Engineer: What is the target, and where does the binder sit?

Analyst: It is an ASCH domain-containing protein from the Nectriaceae, possibly just one domain of it. The site spans strands, loops and helices, mixing nonpolar, polar and charged side chains. Every structure and outcome here is a computed prediction, not a measurement.

Engineer: The target sequence is: MSASNKTPSRSDMILAMTDPYMQQIIDGTKTYEFRKYNMASIQRVWFYRTAPHSAITHICTVNQAPLPEDGLGNKEYNEKDPDYECYDYAYRVNEVYEIKAEGGKGITWAMMKDEHGMKIPSRGRVTVPESMITQYRLKDQKNIL

The starting design, a 63-residue minibinder, is: MVKIEELEKLSKEELKKVIDKYIKPFPEDPESGDFLKDVVLHNLERGTITEEEAREVLRMILA

Computed backbone of the complex, before any changes:
Amino acid sequence: MSASNKTPSRSDMILAMTDPYMQQIIDGTKTYEFRKYNMASIQRVWFYRTAPHSAITHICTVNQAPLPEDGLGNKEYNEKDPDYECYDYAYRVNEVYEIKAEGGKGITWAMMKDEHGMKIPSRGRVTVPESMITQYRLKDQKNIL
Amino acid sequence: MVKIEELEKLSKEELKKVIDKYIKPFPEDPESGDFLKDVVLHNLERGTITEEEAREVLRMILA
């Protein structure tokens, strides 16, 4: 029995990320993501990289971690809100996978809508459709960290 | 301020300006980029989201 076989749709979320922060995740210089709400069941984040990419370009494995009291002496990785004490939850990014779809362009909104039945996002948590999880398996993507 | 009943009258370019102005990052999730905003603006420009779909998003926000 493998822990990696947990119910994927409840363990996968889409989160938007802008550059330079997305590039920092790709480079391994940003290893934490902070939230004001609990994503305790999360195992994988599907990062929607905003314009000009405008697609889900990476899947990252994550786990909840304690908020660093002072373990992050460098706040540069959290440039959107340098006072991370405003956040209640931390998630460590462990592995970064580049999605190979469309020659590396990623999963566009058109694909999410037309192939996977997604509706225009509402506030809050955006879950990944099961059809996307089935179609884009981590073993088929490029592990870049 | 744009009223809901005025949305039918907006051109594509006016819709893009209203979307850019009124779709804000979620207060609960300020670290993420604006998924909703990017999806709507980028795809309205490319035609993969219709003007009526963009109006529906604005109706949800302005309601």
């Amino acid at each position: 029995m493998s822990a990696s076989n947990k119910t994927p749709s409840r363990s996968d979320m889409i989160l938007a990320m802008t550059d330079p922060y997305m590039q920092q995740i790709i480079d391994g210089t940003k290893t934490y993501e902070f939230r004001k709400y609990n994503m305790a069941s999360i195992q994988r984040v599907w990062f929607y990289r905003t314009a000009p990419h405008s697609a889900i370009t990476h899947i990252c494995t994550v786990n909840q971690a304690p908020l660093p009291e002072d373990g992050l002496g460098n706040k540069e990785y959290n440039e959107k809100d340098p006072d991370y004490e405003c956040y209640d939850y931390a998630y460590r990014v462990n592995e970064v996978y580049e999605i190979k779809a469309e020659g590396g362009k990623g999963i566009t909104w058109a694909m999410m809508k037309d192939e996977h039945g997604m509706k225009i996002p509402s506030r809050g948590r955006v879950t990944v459709p099961e059809s996307m999880i089935t179609q884009y398996r981590l073993k088929d993507q490029k592990n870049i960290l | 301020m744009v009223k809901i009943e005025e949305l039918e009258k907006l051109s594509k370019e006016e819709l893009k300006k209203v979307i850019d102005k009124y779709i804000k990052p979620f207060p609960e999730d300020p670290e993420s980029g604006d998924f909703l905003k990017d999806v709507v603006l980028h795809n309205l420009e490319r035609g993969t989201i219709t003007e009526e779909e963009a109006r529906e998003v604005l109706r949800m926000i302005l309601a």

Each step mutates the reference, the best design so far. We begin with P30M+E31S+F35I. Binder Pro30 rests on target Tyr87, Glu31 lies near the target's like-charged Glu33, and Phe35 nestles among its Ile14, Tyr48, Met112, Pro121 and Val126. What happens?

Analyst: Predicted affinity falls, and no reliable pose emerges. Isoleucine may underfill the phenylalanine's pocket, though the three mutations can't be separated.

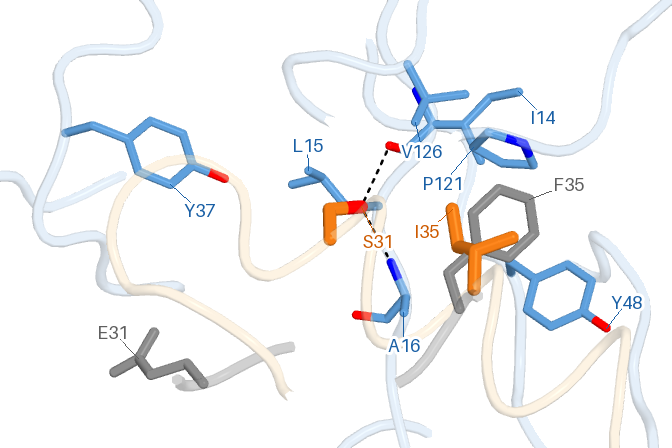
F35I and E31S near target Ile14, Tyr48 and Pro121, with old side chains gray, new ones orange and target residues blue. The close-ups each come from a single predicted structure, whose polar contacts are dashed; the text counts only contacts that most of the models share.

Engineer: What about T48V? Binder Thr48 makes a backbone hydrogen bond to target Lys113.

Analyst: It is predicted to bind more tightly and becomes the reference. Valine keeps that bond and adds contact with target Ala110, probably because a methyl suits that nonpolar neighbor better than a hydroxyl.

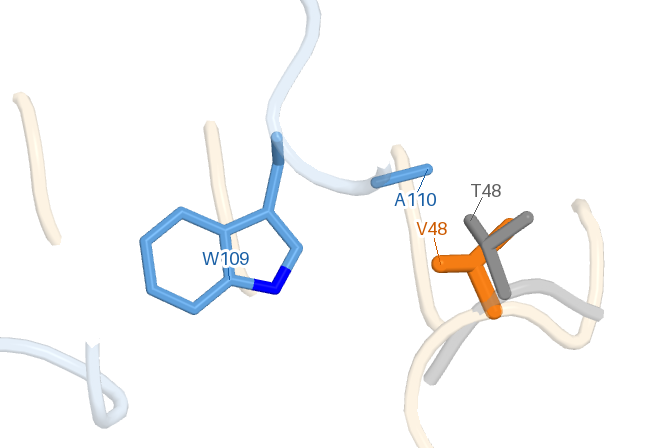
T48V beside target Trp109 and Ala110.

Engineer: And P27M+E31S? Binder Pro27 has no steady contact, and Glu31 is near target Glu33.

Analyst: Predicted affinity is about unchanged, so the reference stays. The pose shifts: methionine meets target Arg123, and serine touches its Leu15 and bonds to its Ala16 backbone. Binder Val48 leaves target Ala110, perhaps offsetting those gains.

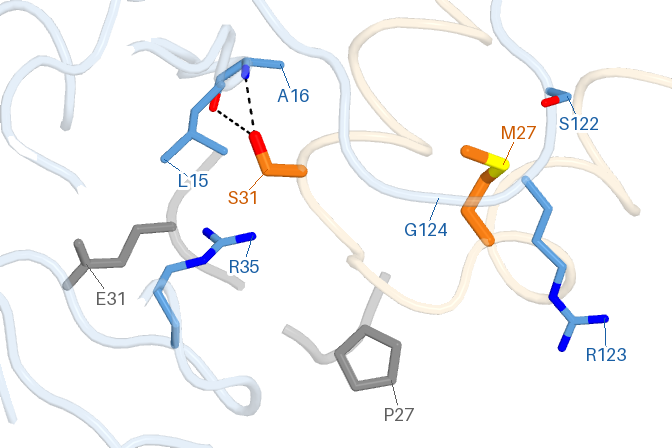
E31S and P27M near target Leu15, Ala16 and Arg123.

Engineer: D38P alters the binder's third helix. Asp38 hydrogen-bonds to target Tyr48, Ser54 and the Ala51 backbone, and lies against Thr50.

Analyst: It scores far below the reference, with no dependable pose. Proline can't make those side-chain bonds and may also distort the helix.

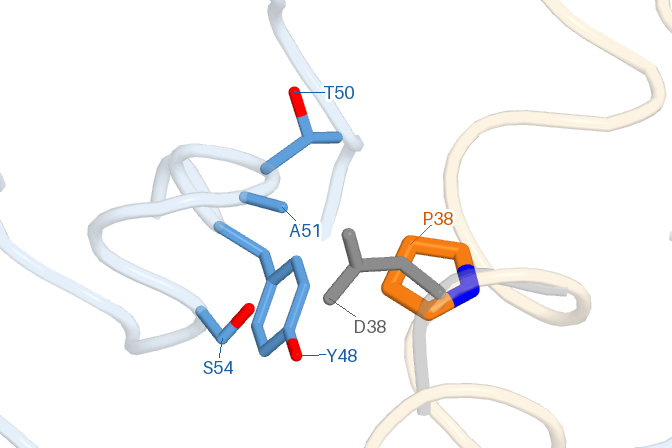
D38P with target Tyr48, Thr50, Ala51 and Ser54.

Engineer: How about D29N+E31G+D38F? Binder Asp29 forms a salt bridge with target Arg35, both it and Glu31 lie near target Glu33, and Asp38 holds its hydrogen bonds.

Analyst: Predicted affinity falls sharply, and the placement is uncertain. Losing the bridge and putting a greasy ring among polar partners could both contribute.

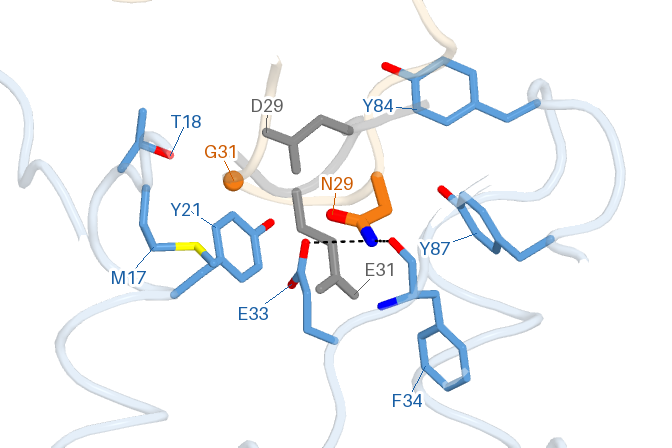
E31G and D29N near target Tyr21, Glu33 and Tyr87.

Engineer: Take E31L+V40Y+V48K. Binder Glu31 neighbors target Glu33, Val40 grazes its Ile120, and Val48 touches its Ala110 and Lys113.

Analyst: This is predicted to bind much more weakly, without a trustworthy pose. Tyrosine could crowd the interface, or the new lysine could repel target Lys113.

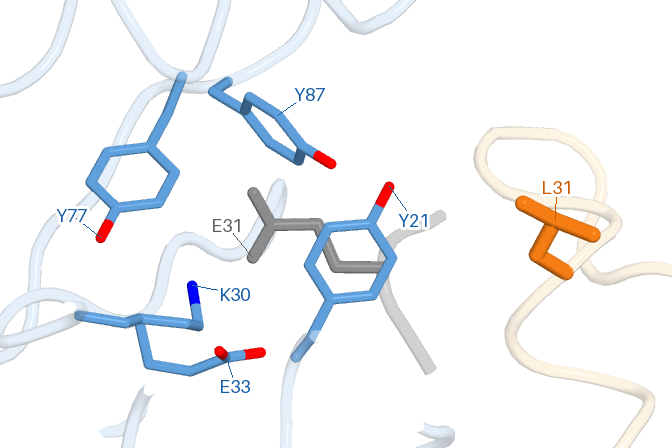
E31L near target Tyr21, Glu33 and Tyr87.

Engineer: What does N43I do? Binder Asn43 leans on target Trp109.

Analyst: Predicted affinity is far lower, and no clear pose forms. A greasy residue beside tryptophan sounds reasonable, but the spot may need asparagine's particular shape and neutral amide.

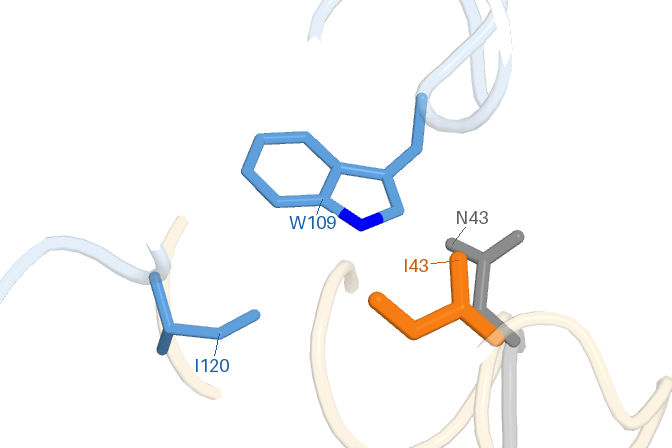
N43I beside target Trp109 and Ile120.

Engineer: And P27R+D38H? Binder Pro27 lacks a regular partner, while Asp38 bonds to target Tyr48, Ala51 and Ser54.

Analyst: The pair scores far below the reference and finds no convincing pose. Histidine probably can't reproduce the carboxylate's bonding, though arginine may contribute too.

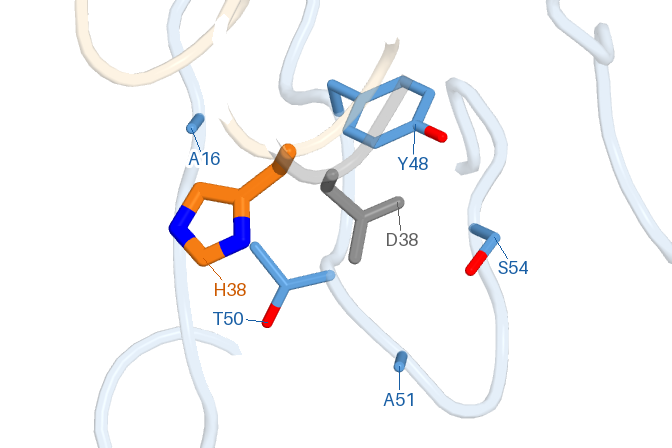
D38H among target Tyr48, Thr50 and Ser54.

Engineer: Next is V57R, in the binder's fourth helix, where valine contacts target Ile120.

Analyst: Predicted affinity falls. Arginine keeps that contact and adds a hydrogen bond to the same residue's backbone. But binder Val39 loses target Tyr48, and binder Ile49 loses target Trp109, so the larger side chain seems to disturb nearby packing.

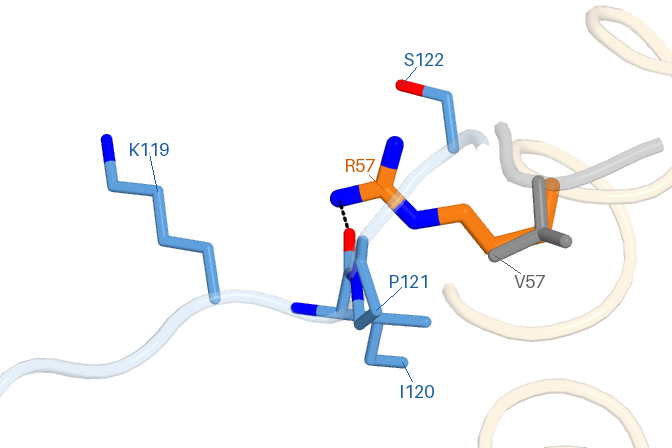
V57R beside target Ile120 and Pro121.

Engineer: What of F26S+D38E+V39A? Binder Phe26 lies against target Arg123, Asp38 makes its hydrogen bonds, and Val39 touches target Tyr48 and Trp109.

Analyst: Predicted affinity drops steeply, leaving no credible pose. Glutamate keeps the charge but may overreach, while the other mutations remove nonpolar bulk.

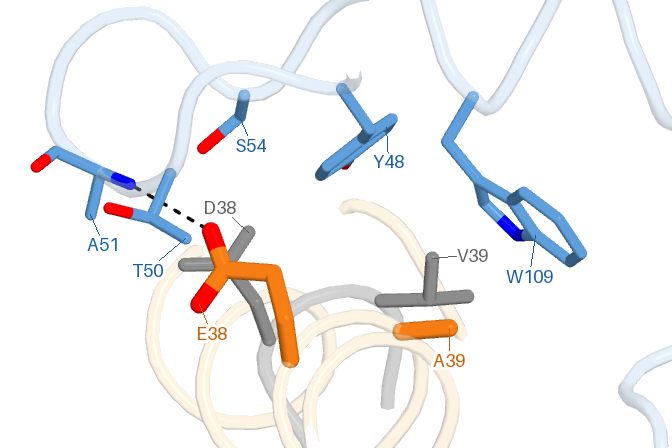
D38E and V39A near target Tyr48, Ser54 and Trp109.

Engineer: Then Y22F+I23L+D38Q? Binder Tyr22 brushes target Arg123, Ile23 has no lasting contact, and Asp38 is bonded as before.

Analyst: It is predicted to bind far more weakly, with the pose unresolved. The first two mutations are conservative and peripheral, so suspicion falls on the longer, uncharged glutamine.

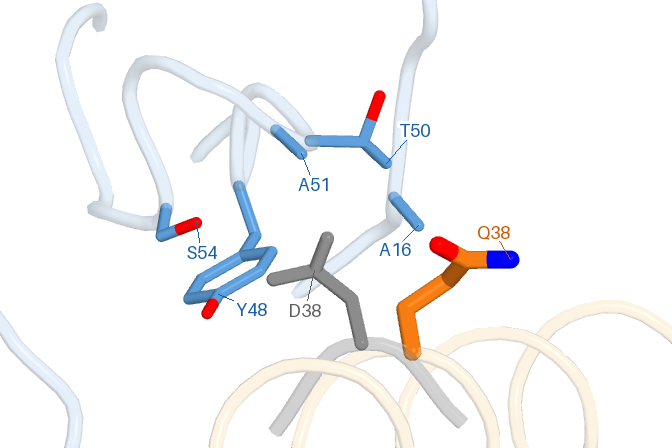
D38Q among target Tyr48, Ala51 and Ser54.

Engineer: Consider E28D+F35N+D38E. Binder Glu28 touches target Tyr37, Phe35 fills its nonpolar pocket, and Asp38 bonds beside it.

Analyst: This scores far below the reference, with no firm pose. Asparagine is small and polar for that pocket, and glutamate may fit poorly, but neither is isolated.

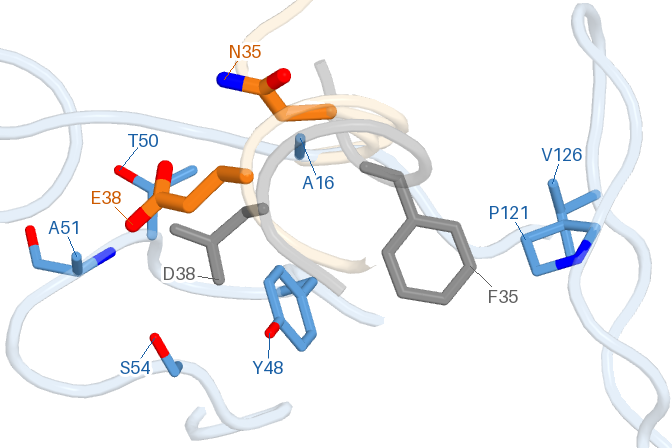
F35N and D38E near target Tyr48, Ser54 and Val126.

Engineer: How does E31Q+L36K fare? Binder Glu31 is near target Glu33, and Leu36 rests on target Pro121.

Analyst: Predicted affinity is lower. Glutamine meets target Tyr21 and Tyr77, while lysine trades the target's Pro121 for its Ile120 and Ser122. A charge on that nonpolar patch may cost more than easing the repulsion gains.

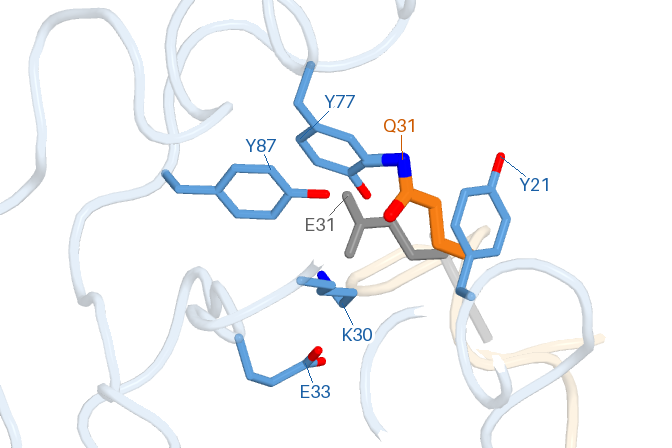
E31Q near target Tyr21, Glu33 and Tyr77.

Engineer: And E31P+S32R? Binder Glu31 still neighbors target Glu33, and Ser32 hydrogen-bonds to the target's Ala16 backbone.

Analyst: Predicted affinity rises, making this the reference. Proline makes only glancing contacts. Arginine forms a salt bridge with target Glu33, lies against its Met17 and Tyr21, and bonds backbone to backbone with its Thr18. Replacing repulsion with attraction plausibly outweighs having target Lys30 nearby, though the mutations share the credit.

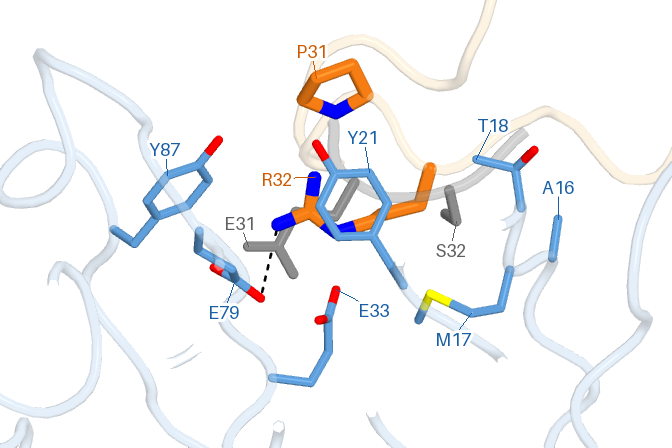
S32R and E31P near target Met17, Thr18, Tyr21 and Glu33.

Engineer: What about V40L+I49V+M60K? Binder Val40 just reaches target Ile120, Ile49 contacts its Trp109 and Ile120, and Met60 has no steady partner.

Analyst: It scores above the reference and replaces it. Leucine now packs against target Ile120, valine keeps only that partner, and lysine makes no steady contact. Binder Val39 also gains target Pro121. Redistributed nonpolar bulk may fit better, but no single mutation can be credited.

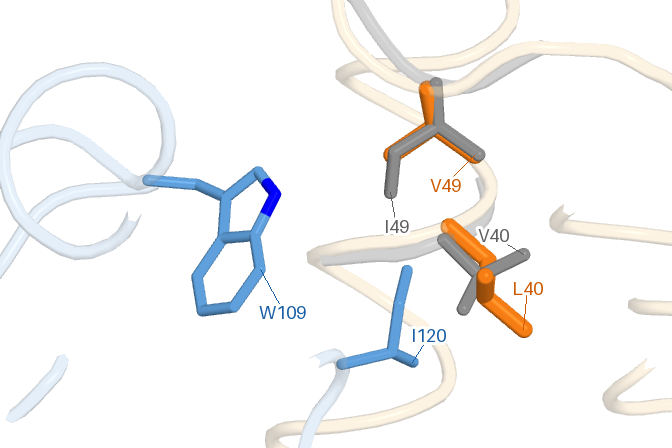
I49V and V40L beside target Trp109 and Ile120.

Engineer: Now P31I+N43D. Binder Pro31 skims target Thr18, Tyr21 and Tyr87, while Asn43 lies on its Trp109.

Analyst: Predicted affinity is much lower. Isoleucine meets target Tyr37 and aspartate hydrogen-bonds to its Trp109, but the pose shifts, and binder Phe26 and Asp29 lose target Tyr37. Proline may have steadied the loop, or aspartate may be a poor substitute for the neutral amide.

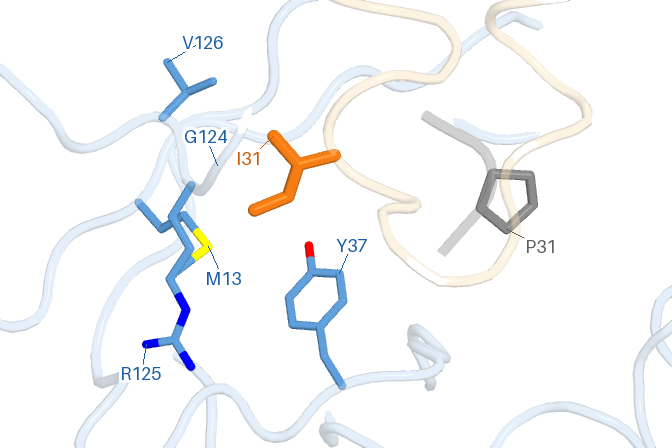
P31I near target Tyr37, Arg125 and Val126.

Engineer: And R32W+G33W? Binder Arg32 bridges to target Glu33, and Gly33 lightly touches the target's Ala16, Thr18 and Thr50.

Analyst: Predicted affinity falls a long way. In a shifted pose, binder Trp32 lies by target Arg123, Trp33 finds no steady partner, and the salt bridges to target Glu33 and Arg35 are gone. The rings probably don't fit where the loop sat.

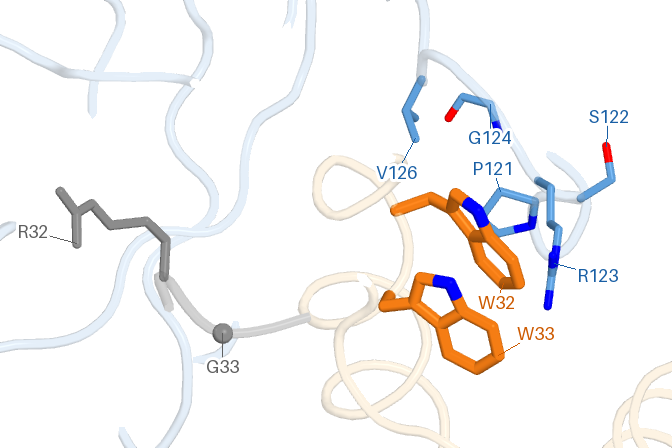
R32W and G33W near target Ser122, Arg123 and Gly124.

Engineer: What does V49S do? Binder Val49 sits against target Ile120.

Analyst: It is predicted to bind much more weakly. Serine loses that contact, and binder Val39 loses target Pro121. Since isoleucine and valine both pack here, the position appears to need nonpolar bulk.

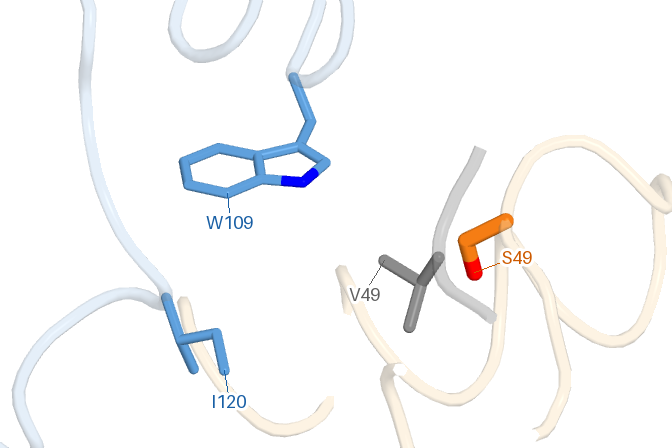
V49S beside target Trp109 and Ile120.

Engineer: Which design is best overall?

Analyst: The one carrying E31P+S32R+V40L+T48V+I49V+M60K. It has a confidently modelled interface and is predicted to bind far more tightly than the start. Its sequence is: MVKIEELEKLSKEELKKVIDKYIKPFPEDPPRGDFLKDVLLHNLERGVVTEEEAREVLRKILA

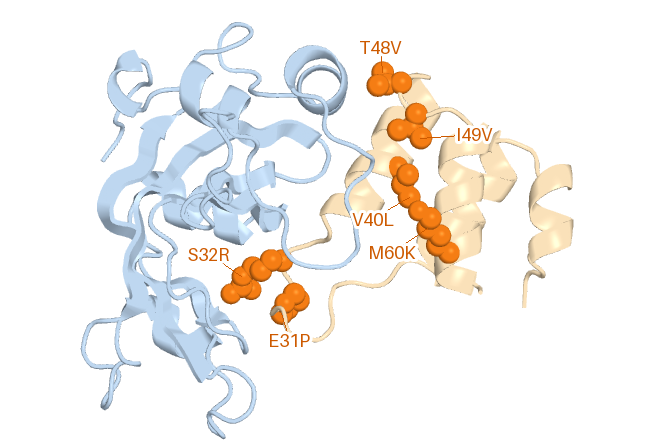
The final complex, with the target pale blue, the binder pale orange and side chains that differ from the start as orange spheres.

Engineer: So what does this target want?

Analyst: The predictions favor a nonpolar core: binder Phe35, Leu36 and Val39 against the target surface around Tyr48, Trp109 and Pro121, binder Leu40, Val49 and Val57 around target Ile120, and binder Val48 on target Ala110. For polar contacts, they favor binder Asp38 bonding to target Tyr48, Ala51 and Ser54, binder Asn43 beside target Trp109, and binder Asp29 and Arg32 pairing with target Arg35 and Glu33 respectively, with proline at binder position 31.

Every variant replacing binder Asp38 scores far lower, although only proline appears alone. The predictions also argue against shrinking binder Phe35, replacing Asn43, putting charged or small polar residues into the nonpolar core, and crowding binder positions 32 and 33 with large rings.